# Nanobody variants against 2,4-dihydroxyhept-2-ene-1,7-dioic acid aldolase

Target, an aldolase sequence from Alphaproteobacteria: MNRLITRGAVTTPTASRYLTQLCKHFAHKIPVEYGANSGRADFPGGSCHFDADDATLSLRLEADSEQSLQHIKAVVEDHLVRFGWRESLNITWESR

Starting nanobody (VHH, 122 residues): QVQLQESGGGLVQPGGSLRLSCAASGFLISDHIMYWVRQAPEKGLEWVSTISAIPGTGYYKDSVKGRFTVSRDNAKNTLYLQMNSLKPEDAAQYYCAREDLPDGLVPSFKYRGQGTQVTVSS

Computed backbone of the complex, before any changes:
Amino acid sequence: MNRLITRGAVTTPTASRYLTQLCKHFAHKIPVEYGANSGRADFPGGSCHFDADDATLSLRLEADSEQSLQHIKAVVEDHLVRFGWRESLNITWESR
Amino acid sequence: QVQLQESGGGLVQPGGSLRLSCAASGFLISDHIMYWVRQAPEKGLEWVSTISAIPGTGYYKDSVKGRFTVSRDNAKNTLYLQMNSLKPEDAAQYYCAREDLPDGLVPSFKYRGQGTQVTVSS
Repeated sequence: MNRLITRGAVTTPTASRYLTQLCKHFAHKIPVEYGANSGRADFPGGSCHFDADDATLSLRLEADSEQSLQHIKAVVEDHLVRFGWRESLNITWESR
Repeated sequence: QVQLQESGGGLVQPGGSLRLSCAASGFLISDHIMYWVRQAPEKGLEWVSTISAIPGTGYYKDSVKGRFTVSRDNAKNTLYLQMNSLKPEDAAQYYCAREDLPDGLVPSFKYRGQGTQVTVSS
């Protein structure tokens, strides 16, 4: 049936750097493919797609359940905030 | 070494409120993604809420959104679940749980306490 989808965005001039940091870190434990400006991490029960341009890190989450969707949000937020401690990063999620 | 102890359960009428507490020892709750889960008789564990380590954002099962609030007091190393507008379907043994791995990439409810009973009676 249908997967749950949500989108997030982070305003930052260094989106490609954060994309790389996130993907390198996740690749230690889950399947990840990425380049300088795009990436995909395959979590248990879902996935997160990353897209970076000069001003924005864009996130697209797909999950098979509300638990998985909210878990992936929590994990990605936790790691992004840690990596971007100098910038006070905030993820704006499109939906609940 | 890792220990979690839930408390604050009890008997309430429908529409009532309870605040559950989860005292943690052997680790800092500020370093981990934490969960609230519940189990009704003859049912499996049901995820209720997640709170991120940083910045401490709460995430909720749809059926409890707007009624339940997860929070933590890092100075007391204690996690909370404020439950308002309680319904009979909320009756369960409630557990707090810690992620199995520091990064939280794979969800796990392995580390949890003995639970606290919430009963909602008409």

The site centred on a helical stretch of the target from E66 to R82. The binder's framework met target E66, Q67 and Q70, its CDR1 lay against H71, A74 and V75, and its CDR2 surrounded the acidic E77 and reached D78. CDR3 extended from target H71 to H25, F26 and K29 on another helix and to P44 in a loop.

Residues are numbered sequentially along each chain, not by an antibody scheme. All structures and effects described here were computed, and none was measured experimentally.

## CDR3 and the central helix

P107Y was predicted to make little difference to binding. In CDR3, both proline and tyrosine rested against target H71, and binder Y35 gained packing on the same histidine. The larger ring apparently added little, and the starting design was kept.

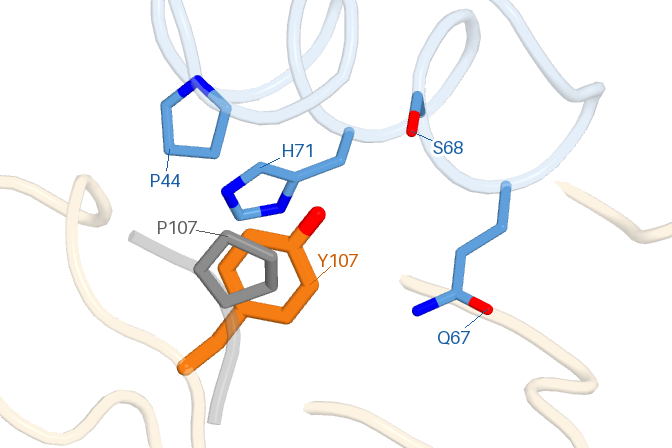
P107Y beside target P44, Q67 and H71, with the old side chain in gray, the new one in orange and target residues in blue. Each close-up shows one of several predicted models, with close polar atoms joined by dashes; some don't hold up in repeat predictions, and the text doesn't count them.

For Y59W/L105E, predicted binding was sharply down. Binder Y59 in CDR2 had lain across target Q70, K73 and A74 and hydrogen-bonded to E77, while L105 in CDR3 had touched target F26 and K29. The variant could not be placed reliably on the target. Losing the tyrosine hydroxyl or putting a charge beside F26 could each be responsible, but the effects were not separated.

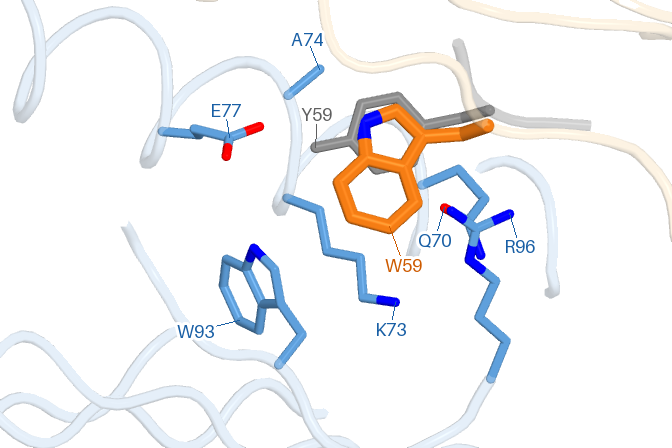
Y59W with target Q70, K73, A74 and E77.

## CDR1 and CDR2

Variant L28T was classed as affinity-enhancing in the prediction. Neither leucine nor threonine at this CDR1 position held a steady contact with the target, so the contacts did not explain the gain. L28T became the best design so far.

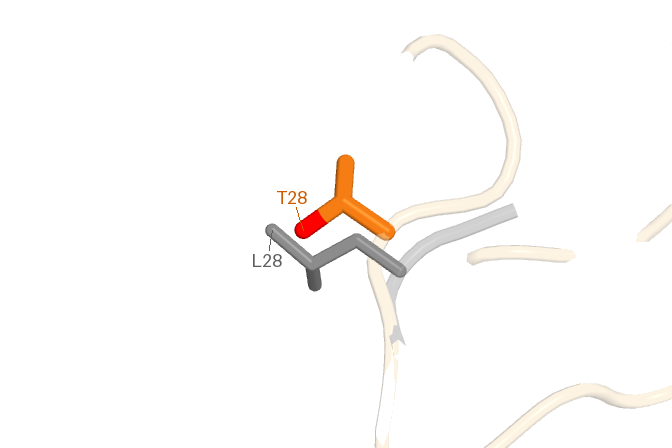
L28T, with no target residue near enough to be drawn.

I33V/S52L was expected to weaken the complex greatly. Binder I33 had rested on target A74 and V75, and binder S52 had touched A74 and hydrogen-bonded to E77. No dependable binding mode emerged for the variant. Valine shortens a hydrophobic contact, while leucine replaces a small hydrogen-bond donor with bulk, and either may have contributed.

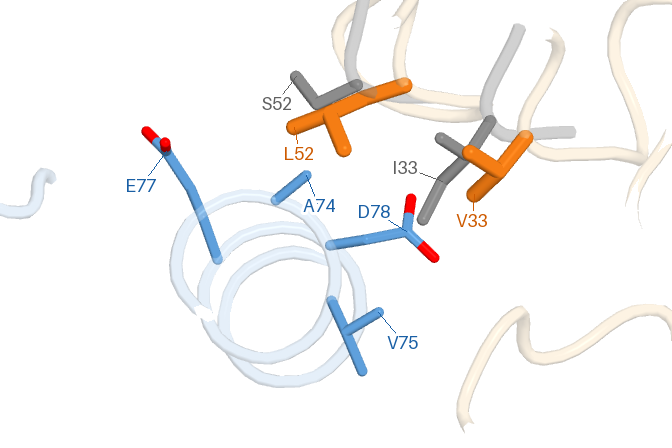
I33V and S52L with target A74, V75, E77 and D78.

P55R greatly improved predicted affinity. The CDR2 proline had simply leaned on target E77, whereas arginine lay along V81 and reached a target loop, hydrogen-bonding to N90 and the backbone of L89. The binder's A53 backbone also gained a hydrogen bond to target D78, although binder K65 lost one to the backbone of target R96. Arginine's long aliphatic stem and donor-rich tip seemed well suited to spanning helix and loop. P55R was carried forward with L28T.

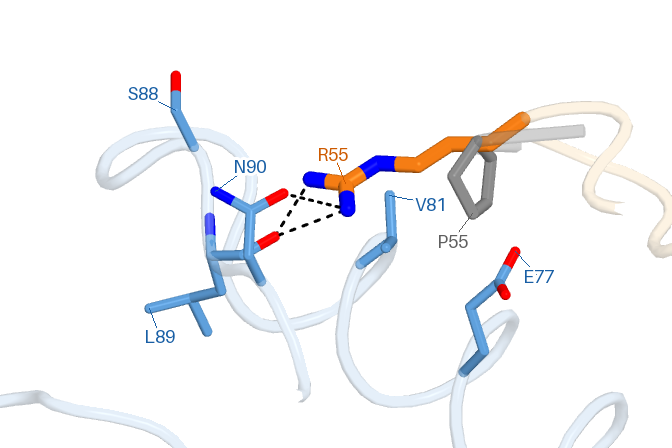
P55R with target E77, V81, L89 and N90.

In mutant Y59D, modelled binding was greatly diminished. The binder tyrosine had covered target Q70, K73 and A74 and bonded to E77, but with aspartate no reliable complex was obtained. Aspartate probably failed to fill the ring's place and may also have been repelled by E77.

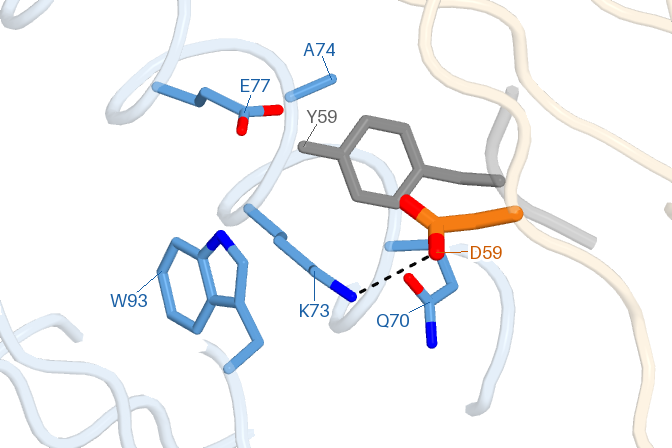
Y59D with target Q70, K73, A74 and E77.

## The base of CDR3

D100S was predicted to have essentially no effect on binding. Neither residue engaged the target consistently, suggesting that this binder charge mattered little to the interface. L28T/P55R remained the best design so far.

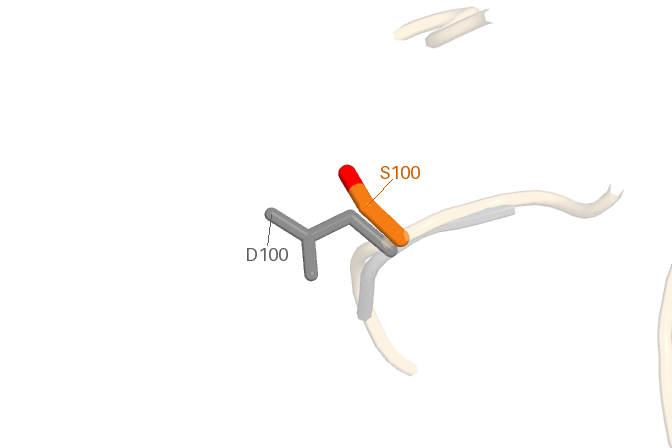
D100S, with no target residue close enough to appear.

## Around target A74, E77 and D78

With S52I, computed binding fell steeply. The CDR2 serine's hydrogen bond to target E77 gave way to nonpolar contact with A74, E77 and D78. Binder L105 gained a backbone hydrogen bond to target H71, but binder I33, Y35 and W47 lost contacts with target A74, H71 and E66, respectively. A branched hydrocarbon against acidic residues probably unsettled the wider interface.

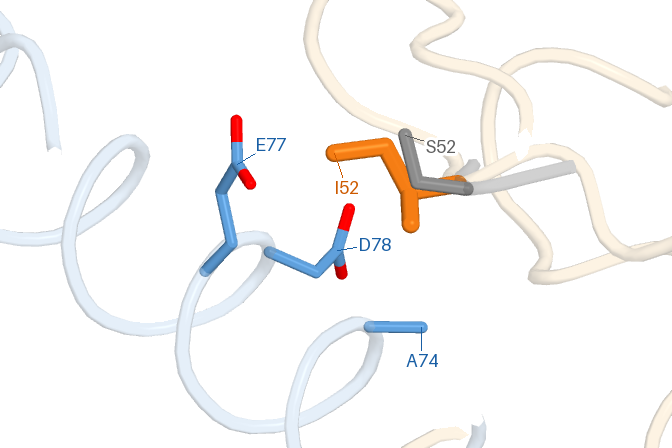
S52I with target A74, E77 and D78.

Variant R55G was predicted to be strongly affinity-lowering. Glycine gave up the packing on target V81 and the hydrogen bonds to L89 and N90. Its backbone and binder S52 both bonded to target D78, which apparently could not replace the link to the loop.

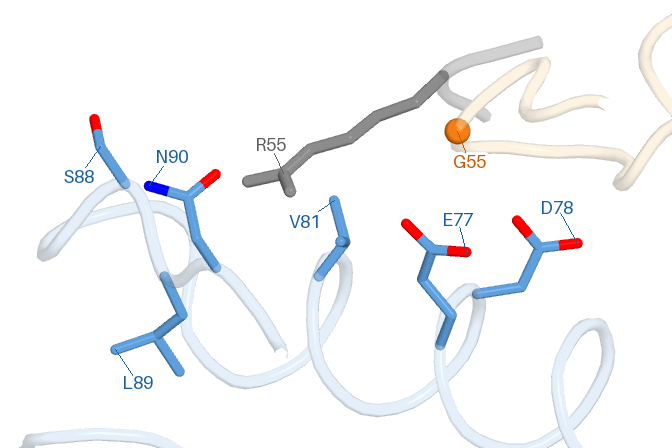
R55G with target D78, V81, L89 and N90.

T57R was expected to weaken the complex. The CDR2 threonine had hydrogen-bonded to target E77, and arginine formed a salt bridge there instead. However, binder S52 switched from E77 to target D78, and binder I33 lost its hold on target A74 and V75. The favorable charge pairing seemed to come at the expense of the neighbouring fit.

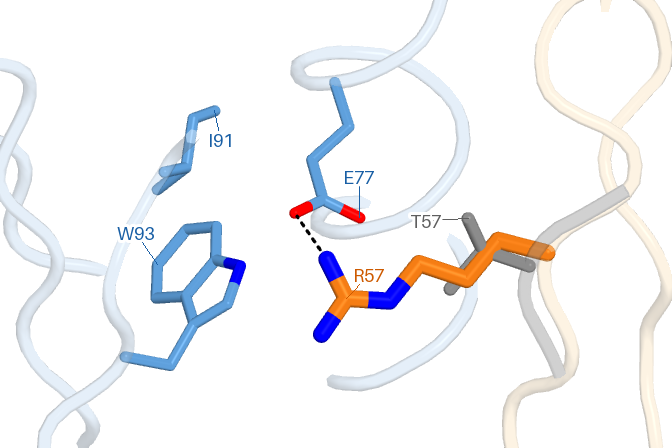
T57R with target E77, I91 and W93.

R55A reduced predicted affinity. Alanine touched target E77 and made a backbone hydrogen bond to D78, but did not reach V81, L89 or N90. Among other shifts, binder D62 lost a salt bridge to target R96, while binder K65 regained its bond to that residue's backbone. As with glycine, lost reach was the likely cause, although the penalty was smaller.

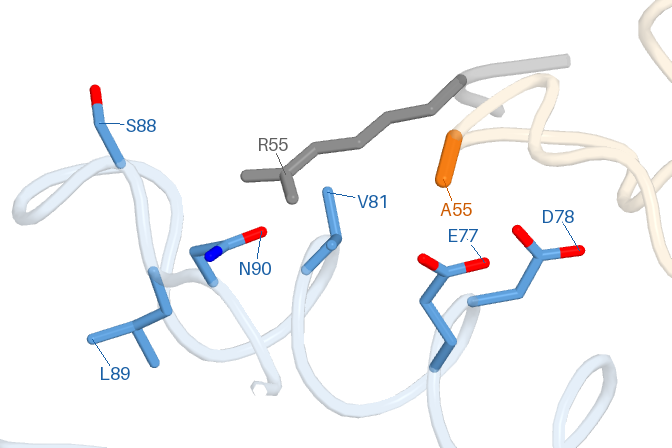
R55A with target E77, D78, V81, L89 and N90.

Mutant Y59Q showed severely diminished binding in the prediction and could not be positioned with confidence. Glutamine is neutral and can donate a hydrogen bond, so charge repulsion alone could not account for the sensitivity of this binder position. The tyrosine ring's fit over target Q70, K73 and A74 probably mattered as well.

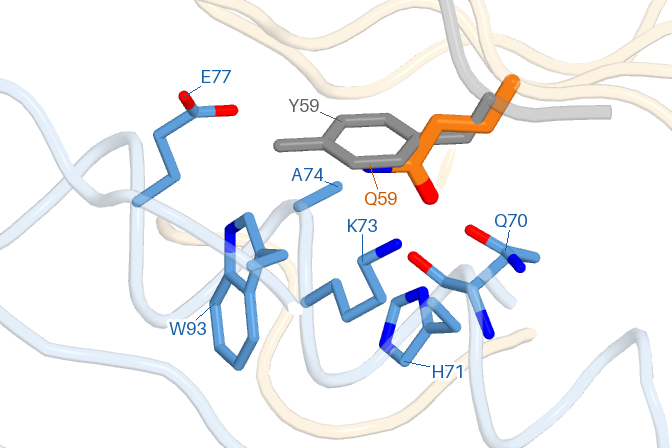
Y59Q with target Q70, K73, A74 and E77.

I33M was predicted to impair binding. Methionine kept the CDR1 contacts with target A74 and V75, but binder Y35 lost its hydrogen bond to target H71, binder I54 left target V81, and binder S52 shifted from target E77 to D78. Despite some new contacts elsewhere, the longer side chain appeared to seat the binder less well than isoleucine.

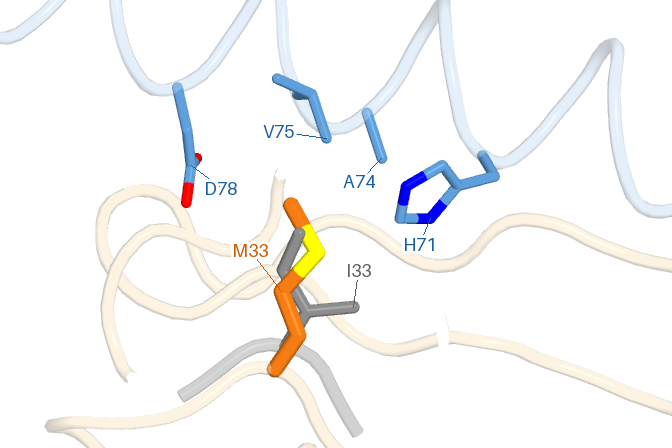
I33M with target H71, A74, V75 and D78.

## The CDR loops from target K29 to the central helix

For H32Y/L101T, predicted binding was up. Binder position 32 in CDR1 had no stable target contact before or after. In CDR3, leucine had also had none, but T101 hydrogen-bonded to target K29. That bond was a plausible source of the gain, although neither substitution was tested alone. Both joined L28T/P55R in the best design so far.

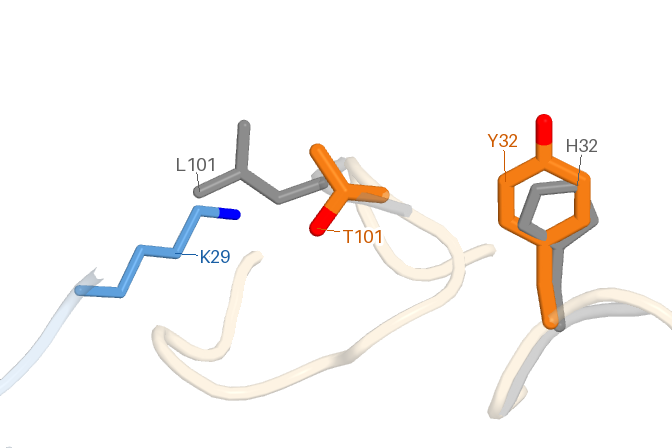
H32Y and L101T with target K29.

Variant S52R/G104A was computed to be strongly affinity-lowering. Binder R52 formed salt bridges with target E77 and D78, but binder T57 lost its contacts with E77. In CDR3, glycine's backbone hydrogen bond to target H71 disappeared, and alanine only grazed H71 and V75. Crowding at either small position may have outweighed the new interactions.

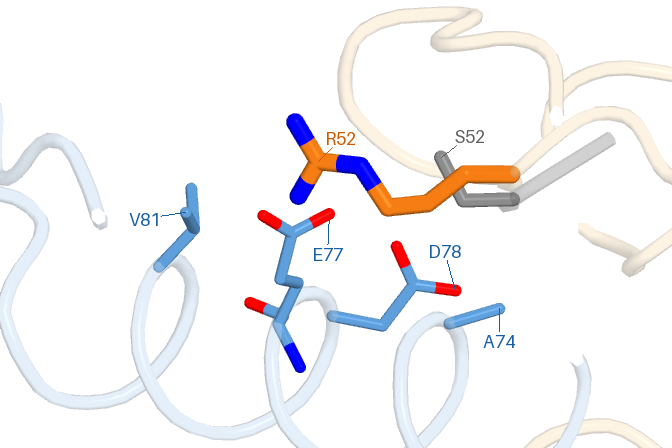
S52R with target A74, E77, D78 and V81.

T28I was expected to leave the complex about as strong as before. Neither CDR1 residue made a persistent target contact, and the contacts did not reveal why isoleucine matched threonine when leucine had not. T28 was retained.

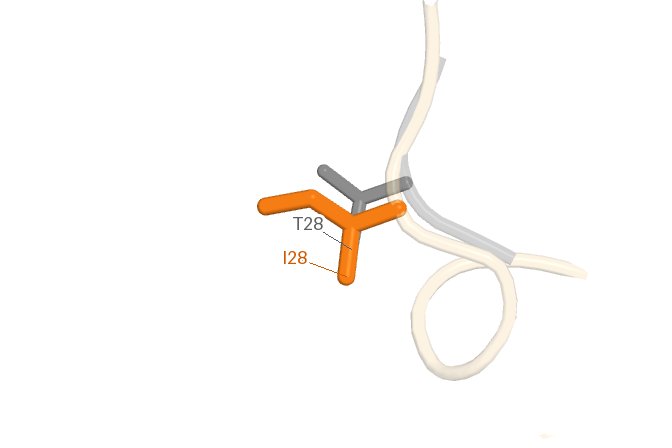
T28I, with no target residue within drawing range.

## The CDR2 tip and target V81

R55S lowered predicted affinity. Serine hydrogen-bonded to target D78 through both backbone and side chain, but the contacts with V81, L89 and N90 were lost, and binder I33 came away from target A74 and V75. A short polar residue seemed unable to stand in for arginine.

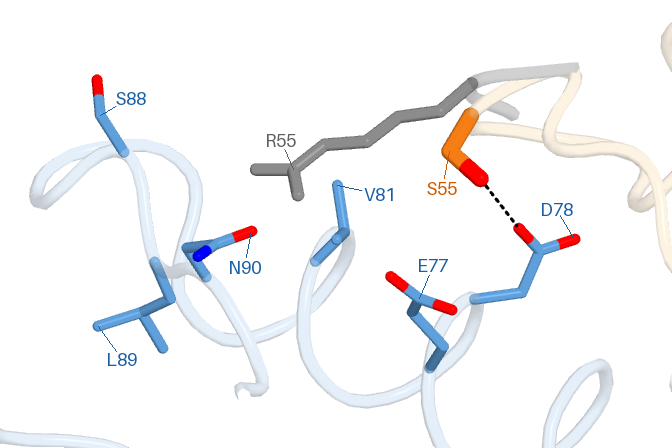
R55S with target D78, V81, L89 and N90.

In mutant R55F/F109L, modelled binding was greatly diminished. Phenylalanine kept the contact with target V81 but offered no hydrogen bonds to L89 or N90. In CDR3, leucine lost the contact that F109 had made with target Q67, and elsewhere binder S52 lost its bond to target E77. The decline could not be assigned to either substitution alone.

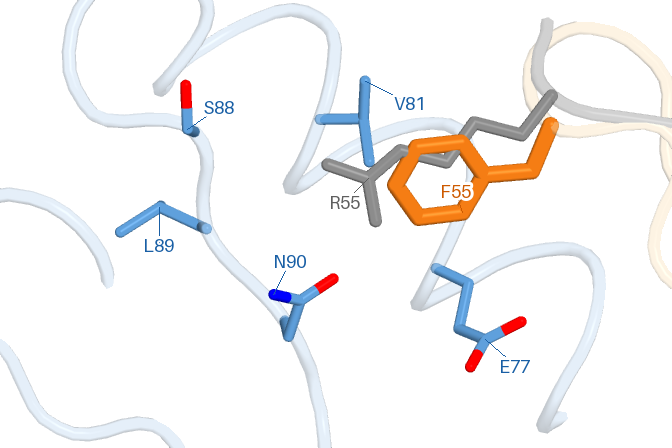
R55F with target E77, V81, L89 and N90.

I54K was predicted to make no appreciable difference to binding. Lysine preserved the backbone hydrogen bond to target D78 and the packing on D78 and V81, though not the contact with R82. Its aliphatic stem probably did much of isoleucine's work. The substitution was not carried forward.

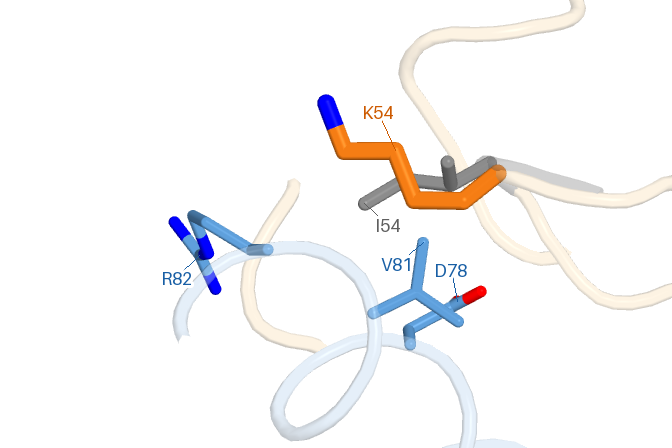
I54K with target D78, V81 and R82.

## The whole interface

The best design overall was L28T/H32Y/P55R/L101T. Its predicted binding was far better than that of the starting design, and its interface was modelled with confidence.

Final sequence: QVQLQESGGGLVQPGGSLRLSCAASGFTISDYIMYWVRQAPEKGLEWVSTISAIRGTGYYKDSVKGRFTVSRDNAKNTLYLQMNSLKPEDAAQYYCAREDTPDGLVPSFKYRGQGTQVTVSS

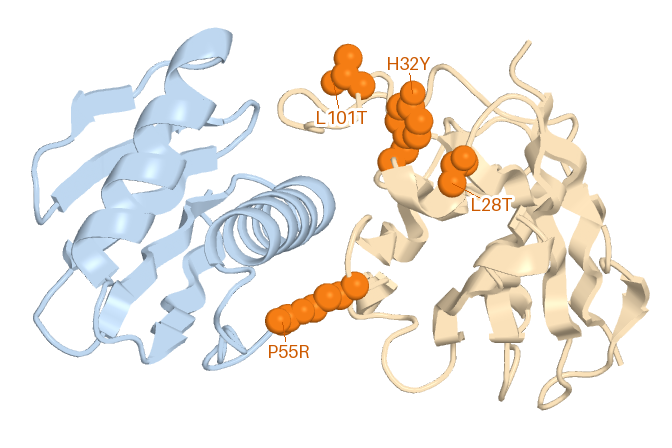
The final complex, with the target in pale blue, the binder in pale orange and the side chains that differ from the start as orange spheres.

The predictions favored a binder whose CDR2 fitted closely around target E77 and D78. This called for tyrosine at binder position 59 to cover the helix and bond to E77, small hydroxyl residues at 52 and 57, and arginine at 55 to cross target V81 and reach L89 and N90. Isoleucine was preferred at binder position 33, against target A74 and V75. In CDR3, the favored design had T101 by target K29, G104 by H71, L105 by F26 and F109 by Q67, although these positions were varied only in paired substitutions. Binder positions 54, 100 and 107 tolerated the replacements tried.

The predictions argued against replacing binder Y59, shortening R55, or placing longer or bulkier side chains at 33, 52 and 57, even where these added a salt bridge to the target's acidic patch.